Nanobody design against a Schlafen AlbA-2 domain protein

The target is a Schlafen AlbA-2 domain-containing protein from Algoriphagus, possibly just one domain of it.

Target sequence: MYSEKIIQEFVNKLIKEKEGKCLDFKQKITSKSKIAKTISALANTEGGYLVIGISDQKKIIGIDPDEEAFMIESANEEYCTPKASIYMEEVKFLDKVESENPVLIEKTILLVKIEKSILEKIYCKQPNGELKAFHRVNDKTLAY

The binder is a 112-residue nanobody, numbered sequentially rather than by an antibody scheme.

Starting sequence: EVQLVESGGGLVQAGGSLRLSCVASGIIFRDAENAWYRQPPGNERDWVATIDPEEITYADSVKGRFTVSRDNAKNTLYLQMNSLEPEDTATYYCWDDFKSIWGQGTLVTVSS

Backbone model:
């Protein structure tokens, strides 16, 4: 990703796509252990993207990028073994609020790229201490 | 300062009930994952139950007897423990996933 405009255009294209083997949308991260399963599944299947800050209606709603990045990094560090190869980019958008006095509001999303794991499966630590690997089947994250 | 403070532990006879509470201060429980763990005397800490916005899950040993709940308005996590057995004797700990912190623990002793 080289410029903010290029990254913004890429995100806009992703938003038009359906979730699937290589693409997942989240409003925000609510559980480190659960997002670790998604990280594992994407890495174990084809690699892909997590886009955080997108509503169920595919609208850019914005998030705190530092907070969400911390959740992703912590999930990978604490729950994935081996750790997945992850890259993250903050992407900013201007949203115009229509009213008598239109106002531009900056909304930030987090674009997370997860590389396909070639040499070994990425396992997730379960609450009982077991390790499980996950994969994508369409838009779902399932254990092997 | 961020703290989780458990309360409600004590001595109870087998078959009895207790309700544990965990109050957070310095943070607001996010709509994220919280959990209860327990450490029996001389043993490792074992997972008991997890709650998040999508689901509630329990360890097999407590399923049907324990109920976890959360009141975000009171910033409190609960564990209702029914049909207690001596094997439930442990120090019970509250866990917050967002900050990766533990509470201090509250001791539950179940006598036969």
């Amino acid at each position: 990703m080289y410029s903010e405009k290029i990254i913004q255009e890429f995100v806009n294209k992703l938003i038009k796509e359906k979730e699937g083997k290589c693409l997942d949308f989240k409003q925000k991260i609510t559980s480190k252990s659960k997002i670790a399963k998604t990280i594992s599944a994407l890495a174990n299947t084809e690699g892909g993207y997590l886009v955080i800050g997108i509503s169920d209606q595919k609208k850019i709603i914005g998030i705190d990028p530092d907070e969400e990045a911390f959740m992703i990094e912590s999930a990978n560090e604490e729950y994935c073994t081996p750790k997945a190869s992850i890259y993250m980019e903050e992407v900013k958008f201007l949203d115009k609020v229509e009213s008598e006095n239109p106002v531009l509001i900056e909304k930030t999303i987090l674009l997370v790229k997860i590389e396909k794991s070639i040499l070994e499966k990425i396992y997730c630590k379960q609450p009982n201490g077991e390790l499980k690997a996950f994969h994508r089947v369409n838009d779902k994250t399932l254990a092997y | 300062e961020v703290q989780l403070v458990e309360s409600g532990g004590g001595l109870v006879q087998a078959g009895g009930s207790l309700r544990l509470s965990c109050v957070a201060s310095g943070i607001i429980f996010r709509d994220a994952e919280n959990a209860w763990y327990r450490q029996p005397p001389g043993n490792e800490r074992d997972w008991v139950a997890t709650i998040d916005p999508e689901e509630i899950t329990y360890a097999d040993s407590v399923k049907g007897r324990f109920t976890v709940s959360r009141d975000n308005a009171k910033n409190t996590l609960y564990l209702q423990m029914n049909s207690l057995e001596p094997e439930d004797t442990a120090t019970y700990y509250c866990w917050d996933d967002f900050k990766s912190i533990w509470g201090q623990g509250t001791l539950v002793t179940v006598s036969s």

The target site comprises loop residues Lys28 to Ser31, Pro127 and Asn128, and helical residues Lys32 to Lys34, Glu67, Phe70, Met71, Glu78 and Tyr79. Every structure and binding effect here comes from computation, not experiment. Each variant makes swaps in the binder and is compared with the parent sequence, the best design so far. The starting design has no reliably modelled binding position.

1. Is D97Q/S100W predicted to strengthen, weaken or preserve binding? Result: Weaken it, by this estimate. CDR3 loses a negative charge and gains a bulky aromatic ring. Neither parent nor variant docks convincingly, so contacts cannot explain the drop.

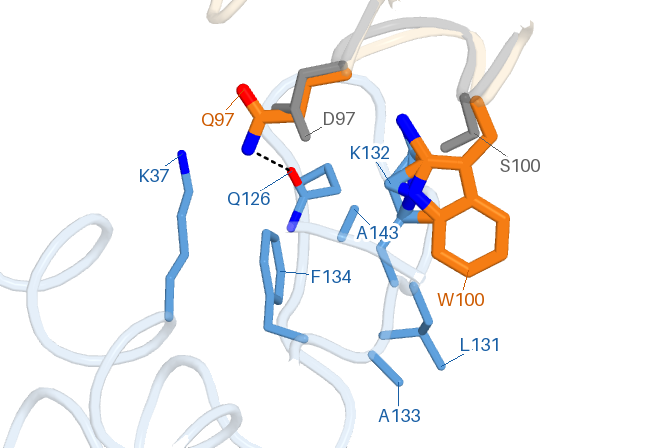
D97Q/S100W near target Lys37, Gln126 and Phe134, with the old binder overlaid on the new pose: old side chains gray, new orange, target residues blue. In every panel, a dashed line is a polar contact in that particular model; some don't hold up in repeat predictions, and the text doesn't count them.

2. What happens to modelled binding with R30Y/P53S? Result: It gets weaker. CDR1 trades a positive charge for an aromatic ring, and CDR2 loses a rigid proline. The binder's placement stays uncertain.

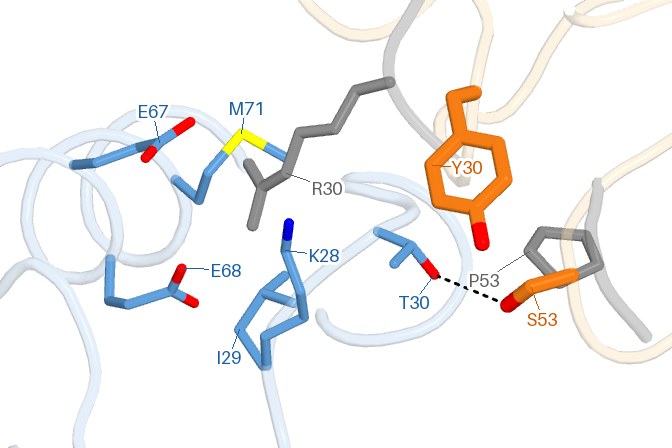
R30Y/P53S with target Lys28, Thr30 and Glu67.

3. Is A32I/D97N predicted to be beneficial, detrimental or neutral? Result: Neutral. A larger hydrophobic side chain in CDR1 and an amide replacing an acid in CDR3 leave the binder without a dependable pose.

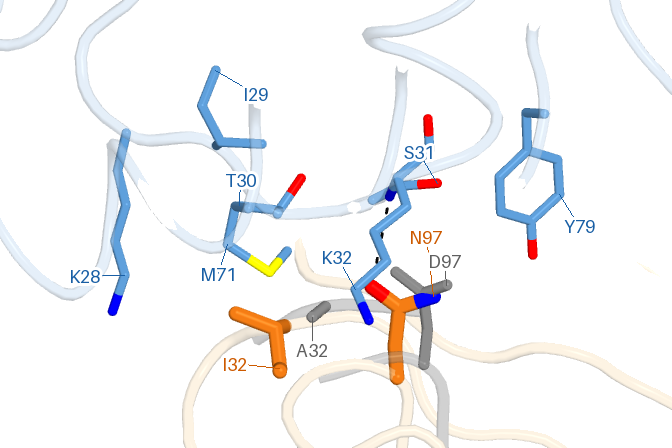
A32I/D97N with target Thr30, Lys32 and Met71.

4. What does R30P/D31Y do to computed binding? Result: It impairs binding. The swaps remove neighboring CDR1 charges and constrain the backbone, but there are no trustworthy contacts to compare.

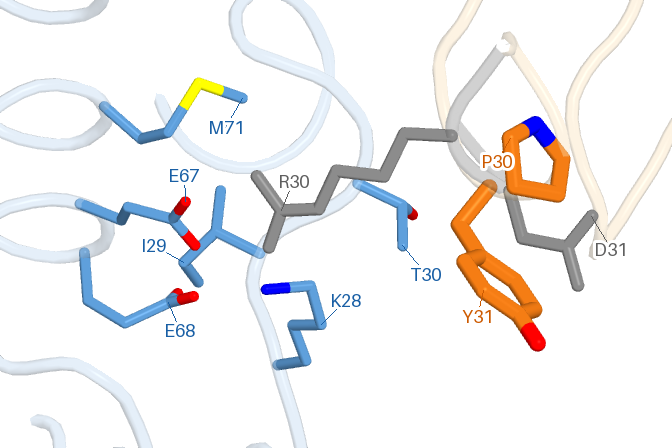
R30P/D31Y with target Lys28, Glu67 and Met71.

5. Does R30H/E33R strengthen, weaken or preserve predicted binding? Result: It weakens it. CDR1 exchanges Arg30 for a mostly neutral histidine and reverses the charge at 33. With docking unresolved, the cause is unclear.

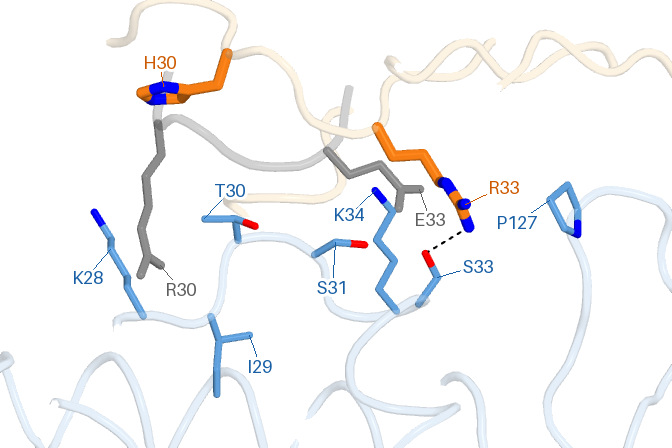
R30H/E33R with target Thr30, Ser31 and Lys34.

6. How does modelled binding respond to D97K/S100A? Result: It gets weaker. CDR3 turns an acid into a base and loses a hydroxyl. A lysine-rich site might disfavor extra positive charge, but no reliable structure tests that idea.

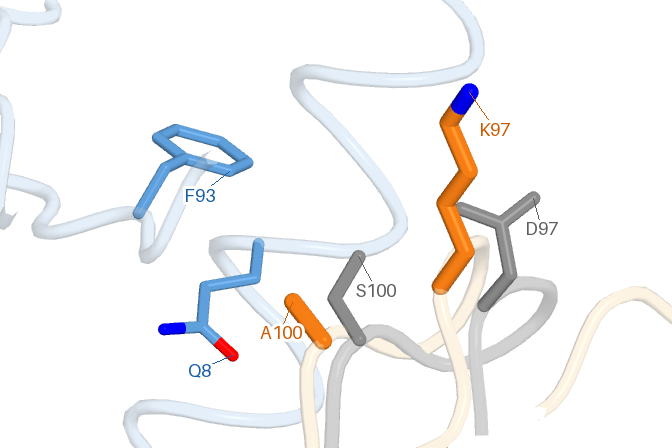
D97K/S100A near target Gln8 and Phe93, with the old binder overlaid on the new pose.

7. Which label fits E33N/E55Q: beneficial, detrimental or neutral? Result: Detrimental, as predicted. Acids in CDR1 and CDR2 become neutral amides, which might reduce attraction to the target's lysines, though the pose remains undetermined.

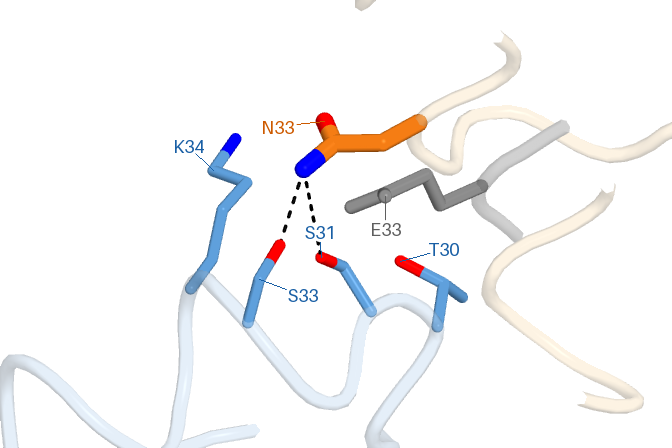
E33N with target Ser31, Ser33 and Lys34.

8. What is the expected effect of R30F/P53W? Result: It impairs binding. Large aromatic side chains enter CDR1 and CDR2, yet no credible interface emerges to explain the loss.

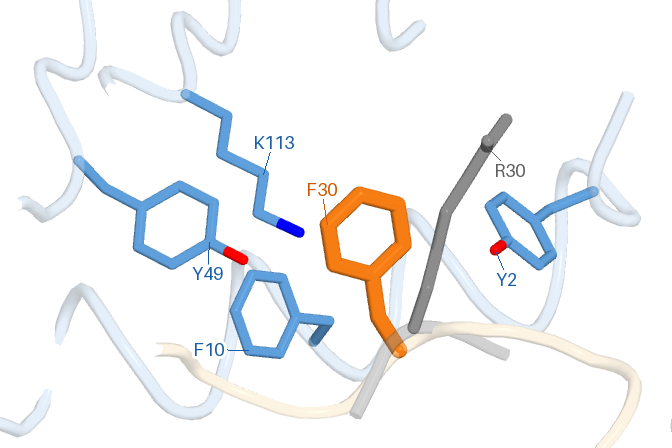
R30F near target Tyr2, Phe10 and Tyr49, with the old binder overlaid on the new pose.

9. Should R30L/D97N strengthen, weaken or preserve binding? Result: Weaken it, by this estimate. CDR1 and CDR3 each lose a charge, and placement is still uncertain. Every variant replacing binder Arg30 has fared worse, but each carries another swap too.

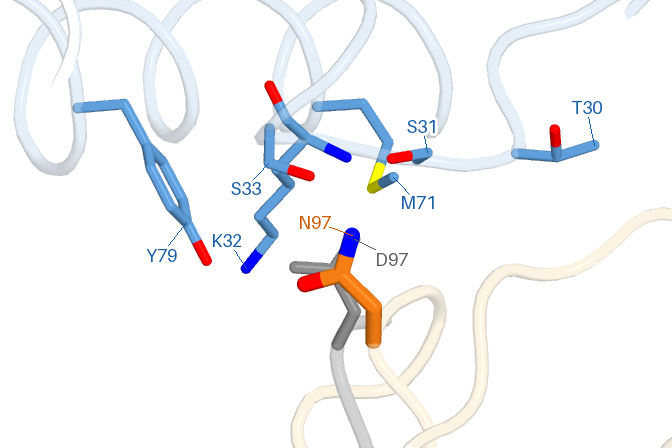
D97N with target Lys32, Ser33 and Tyr79.

10. What happens to predicted binding with D31S/E55D? Result: It is roughly unchanged. Contacts do appear: binder Ser31 in CDR1 grazes target Thr30, and Asp55 in CDR2 forms a salt bridge with target Lys34. They bring no clear advantage, so the starting design remains the parent sequence.

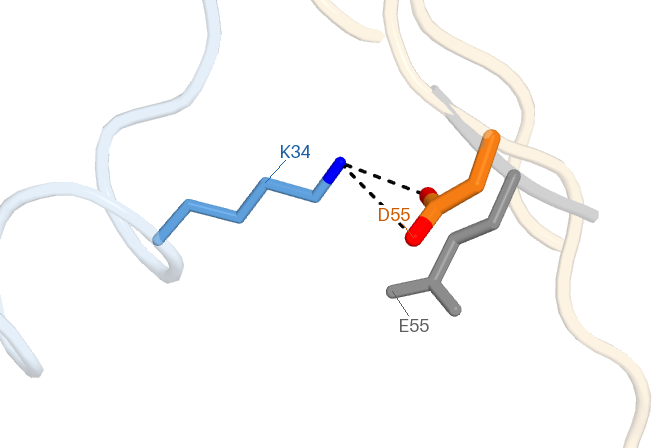
E55D with target Lys34.

11. Is A32K/D52S computed to be beneficial, detrimental or neutral? Result: Beneficial, by a large margin. Where the parent had no settled pose, binder Lys32 in CDR1 now lies against target Thr30 and Met71 and forms a salt bridge with Glu67, despite the like charge of nearby Lys28. Binder Ser52 in CDR2 hydrogen-bonds to target Lys34. Lysine plausibly fits because its hydrocarbon stem can pack while its charged tip reaches the acid, though neither swap is tested alone. This variant becomes the parent sequence.

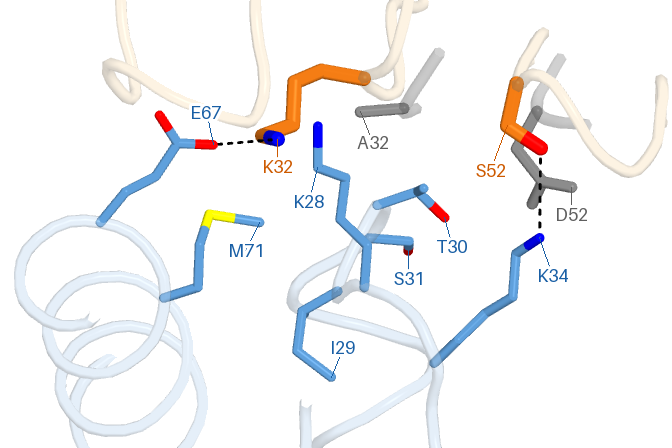
A32K/D52S with target Thr30, Lys34, Glu67 and Met71.

12. What does D31P/D97E do to modelled binding? Result: It severely impairs binding. In the parent, binder Asp31 forms a salt bridge with target Lys28, although it also sits near acidic Glu67. Binder Asp97 rests against target Lys32 and makes hydrogen bonds with it through backbone atoms. The variant no longer docks reliably. Proline removes the charge at 31 and restricts the loop, a plausible cause that this pair cannot isolate.

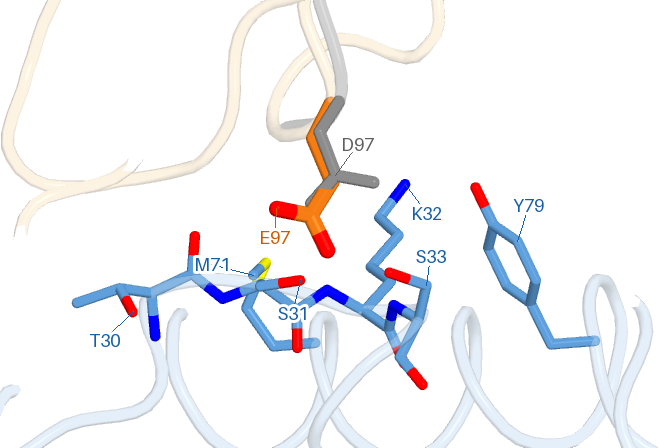
D97E with target Ser31, Lys32 and Tyr79, the variant overlaid on the parent's pose.

13. Is E33V/S52G predicted to strengthen, weaken or preserve binding? Result: Weaken it greatly. The parent's Glu33 makes a backbone-to-backbone hydrogen bond with target Thr30, and both packs against and hydrogen-bonds to target Ser31. Its Ser52 bonds to target Lys34. The variant loses the defined pose. Branched valine may crowd the close backbone approach, while glycine offers Lys34 no side chain.

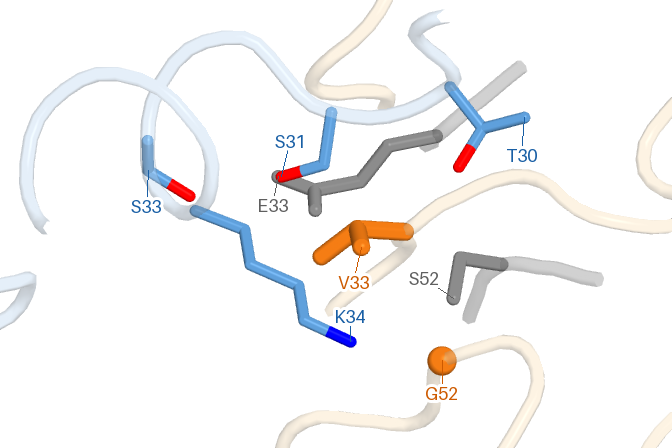
E33V/S52G with target Thr30, Ser31 and Lys34.

14. What happens to computed binding with D31A/F98M? Result: It gets much weaker, and the pose becomes unreliable. Alanine cannot keep binder Asp31's salt bridge with target Lys28. Phe98 in CDR3 had covered target Glu67, Phe70 and Met71, with its backbone bonded to target Lys32. Flexible methionine may cover that largely hydrophobic patch less well than a flat ring, but either swap could be responsible.

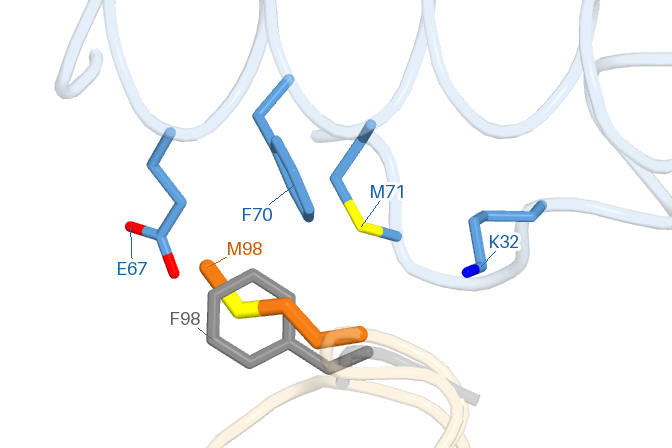
F98M with target Glu67, Phe70 and Met71.

15. Is S52D/D97E predicted to be beneficial, detrimental or neutral? Result: Beneficial. Restoring binder Asp52 turns the hydrogen bond with target Lys34 into a salt bridge. Glu97 keeps Asp97's contacts with target Lys32, and adds packing against Ser31 and Tyr79 and hydrogen bonds to Tyr79 and the Ser33 backbone, probably through its longer reach. Elsewhere, binder Glu33 gains a hydrogen bond to target Ser33, while binder Glu54 loses contact with target Thr30 and binder Ser100 loses its bond to target Lys32. This becomes the parent sequence. D97E also appeared in variant 12, so that loss probably reflects D31P or the different context.

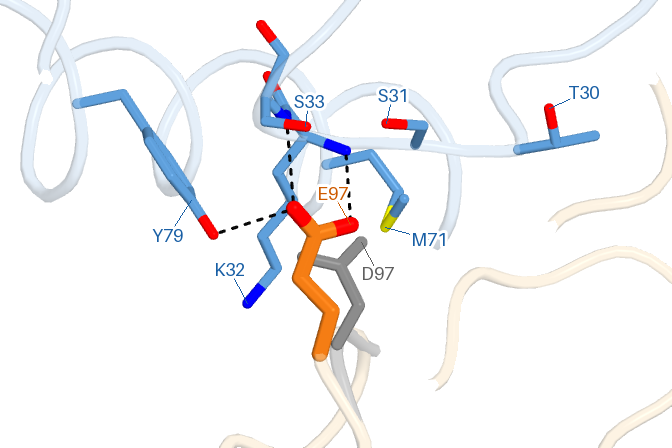
D97E with target Ser31, Lys32, Ser33 and Tyr79.

16. What is the expected effect of E33D/E54R? Result: It severely impairs binding, leaving no dependable pose. Binder Glu54 in CDR2 had formed a salt bridge with target Lys34, which arginine would be expected to repel. Shortening binder Glu33 may also disturb its fit against target Thr30, Ser31 and Ser33.

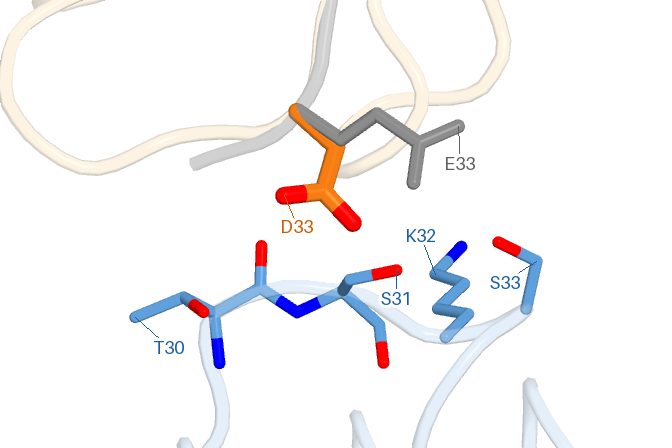
E33D with target Thr30, Ser31 and Ser33, the variant overlaid on the parent's pose.

17. Does E33A/F98Y strengthen, weaken or preserve modelled binding? Result: It strengthens it. Binder Ala33 gives up glutamate's hydrogen bonds to target Ser31 and Ser33 but keeps the backbone bond to Thr30 and the packing against Ser31, suggesting that close fit matters more than charge here. Tyr98 retains the contacts of Phe98, with no new bond from its hydroxyl. Binder Glu97 gains a further hydrogen bond to target Ser33 and stops packing against Tyr79. These shifts do not clearly explain the gain or assign it to either swap. The variant becomes the parent sequence.

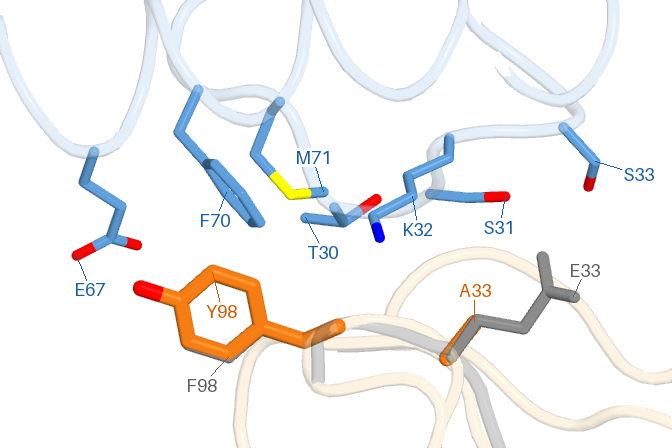
E33A/F98Y with target Thr30, Ser31, Phe70 and Met71.

18. What happens to predicted binding with D31K/K32H? Result: It gets weaker. Binder Lys31 forms a salt bridge with target Glu67 but loses Asp31's packing and salt bridge with target Lys28. His32 still rests against target Thr30 and Met71 and no longer puts a like charge near Lys28, but offers Glu67 a hydrogen bond in place of a salt bridge. Leaving Lys28 without its acidic partner is a likely cost. The parent sequence stays.

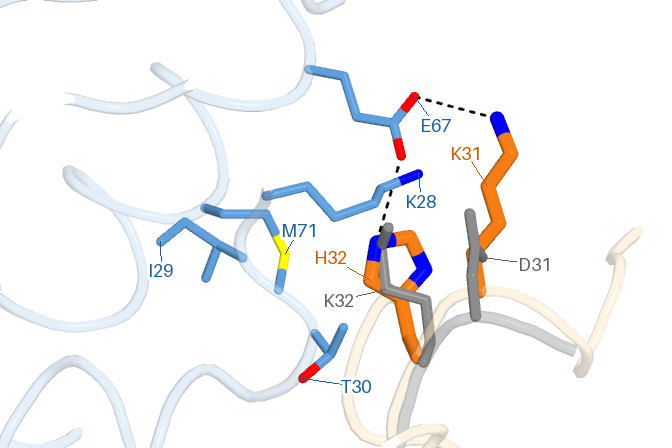
D31K/K32H with target Lys28, Thr30, Glu67 and Met71.

The best design is variant 17, carrying A32K/E33A/D97E/F98Y relative to the start. It is predicted to bind far better, with a confidently modelled interface.

Final sequence: EVQLVESGGGLVQAGGSLRLSCVASGIIFRDKANAWYRQPPGNERDWVATIDPEEITYADSVKGRFTVSRDNAKNTLYLQMNSLEPEDTATYYCWDEYKSIWGQGTLVTVSS

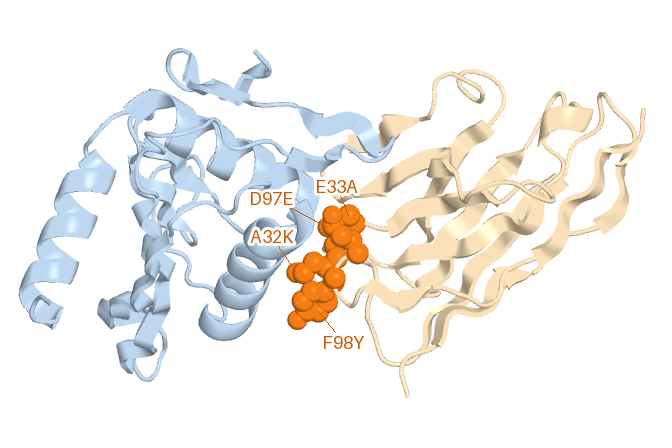
The final complex, with the target pale blue, the binder pale orange and side chains that differ from the start as orange spheres.

For this target, the predictions favor charges matched to local partners. In CDR1, that means an acid at 31 facing target Lys28 and a long, positive side chain at 32 that packs against Thr30 and Met71 and reaches Glu67. A small alanine at 33 suits the backbone pairing with target Thr30. In CDR2, binder Asp52, Glu54 and Glu55 gather around target Lys34, while Pro53 rests against target Thr30. CDR3 is best served by glutamate at 97, engaging target Ser31, Lys32, Ser33 and Tyr79, and an aromatic ring at 98 over target Glu67, Phe70 and Met71. Framework Trp47 adds packing against target Pro127.

Once the binder is docked, the predictions argue against removing the acid at 31, placing positive charge near target Lys34, using valine or aspartate at 33, or giving up the ring at 98. Because every swap is tested in a pair, these preferences for single positions remain inferences.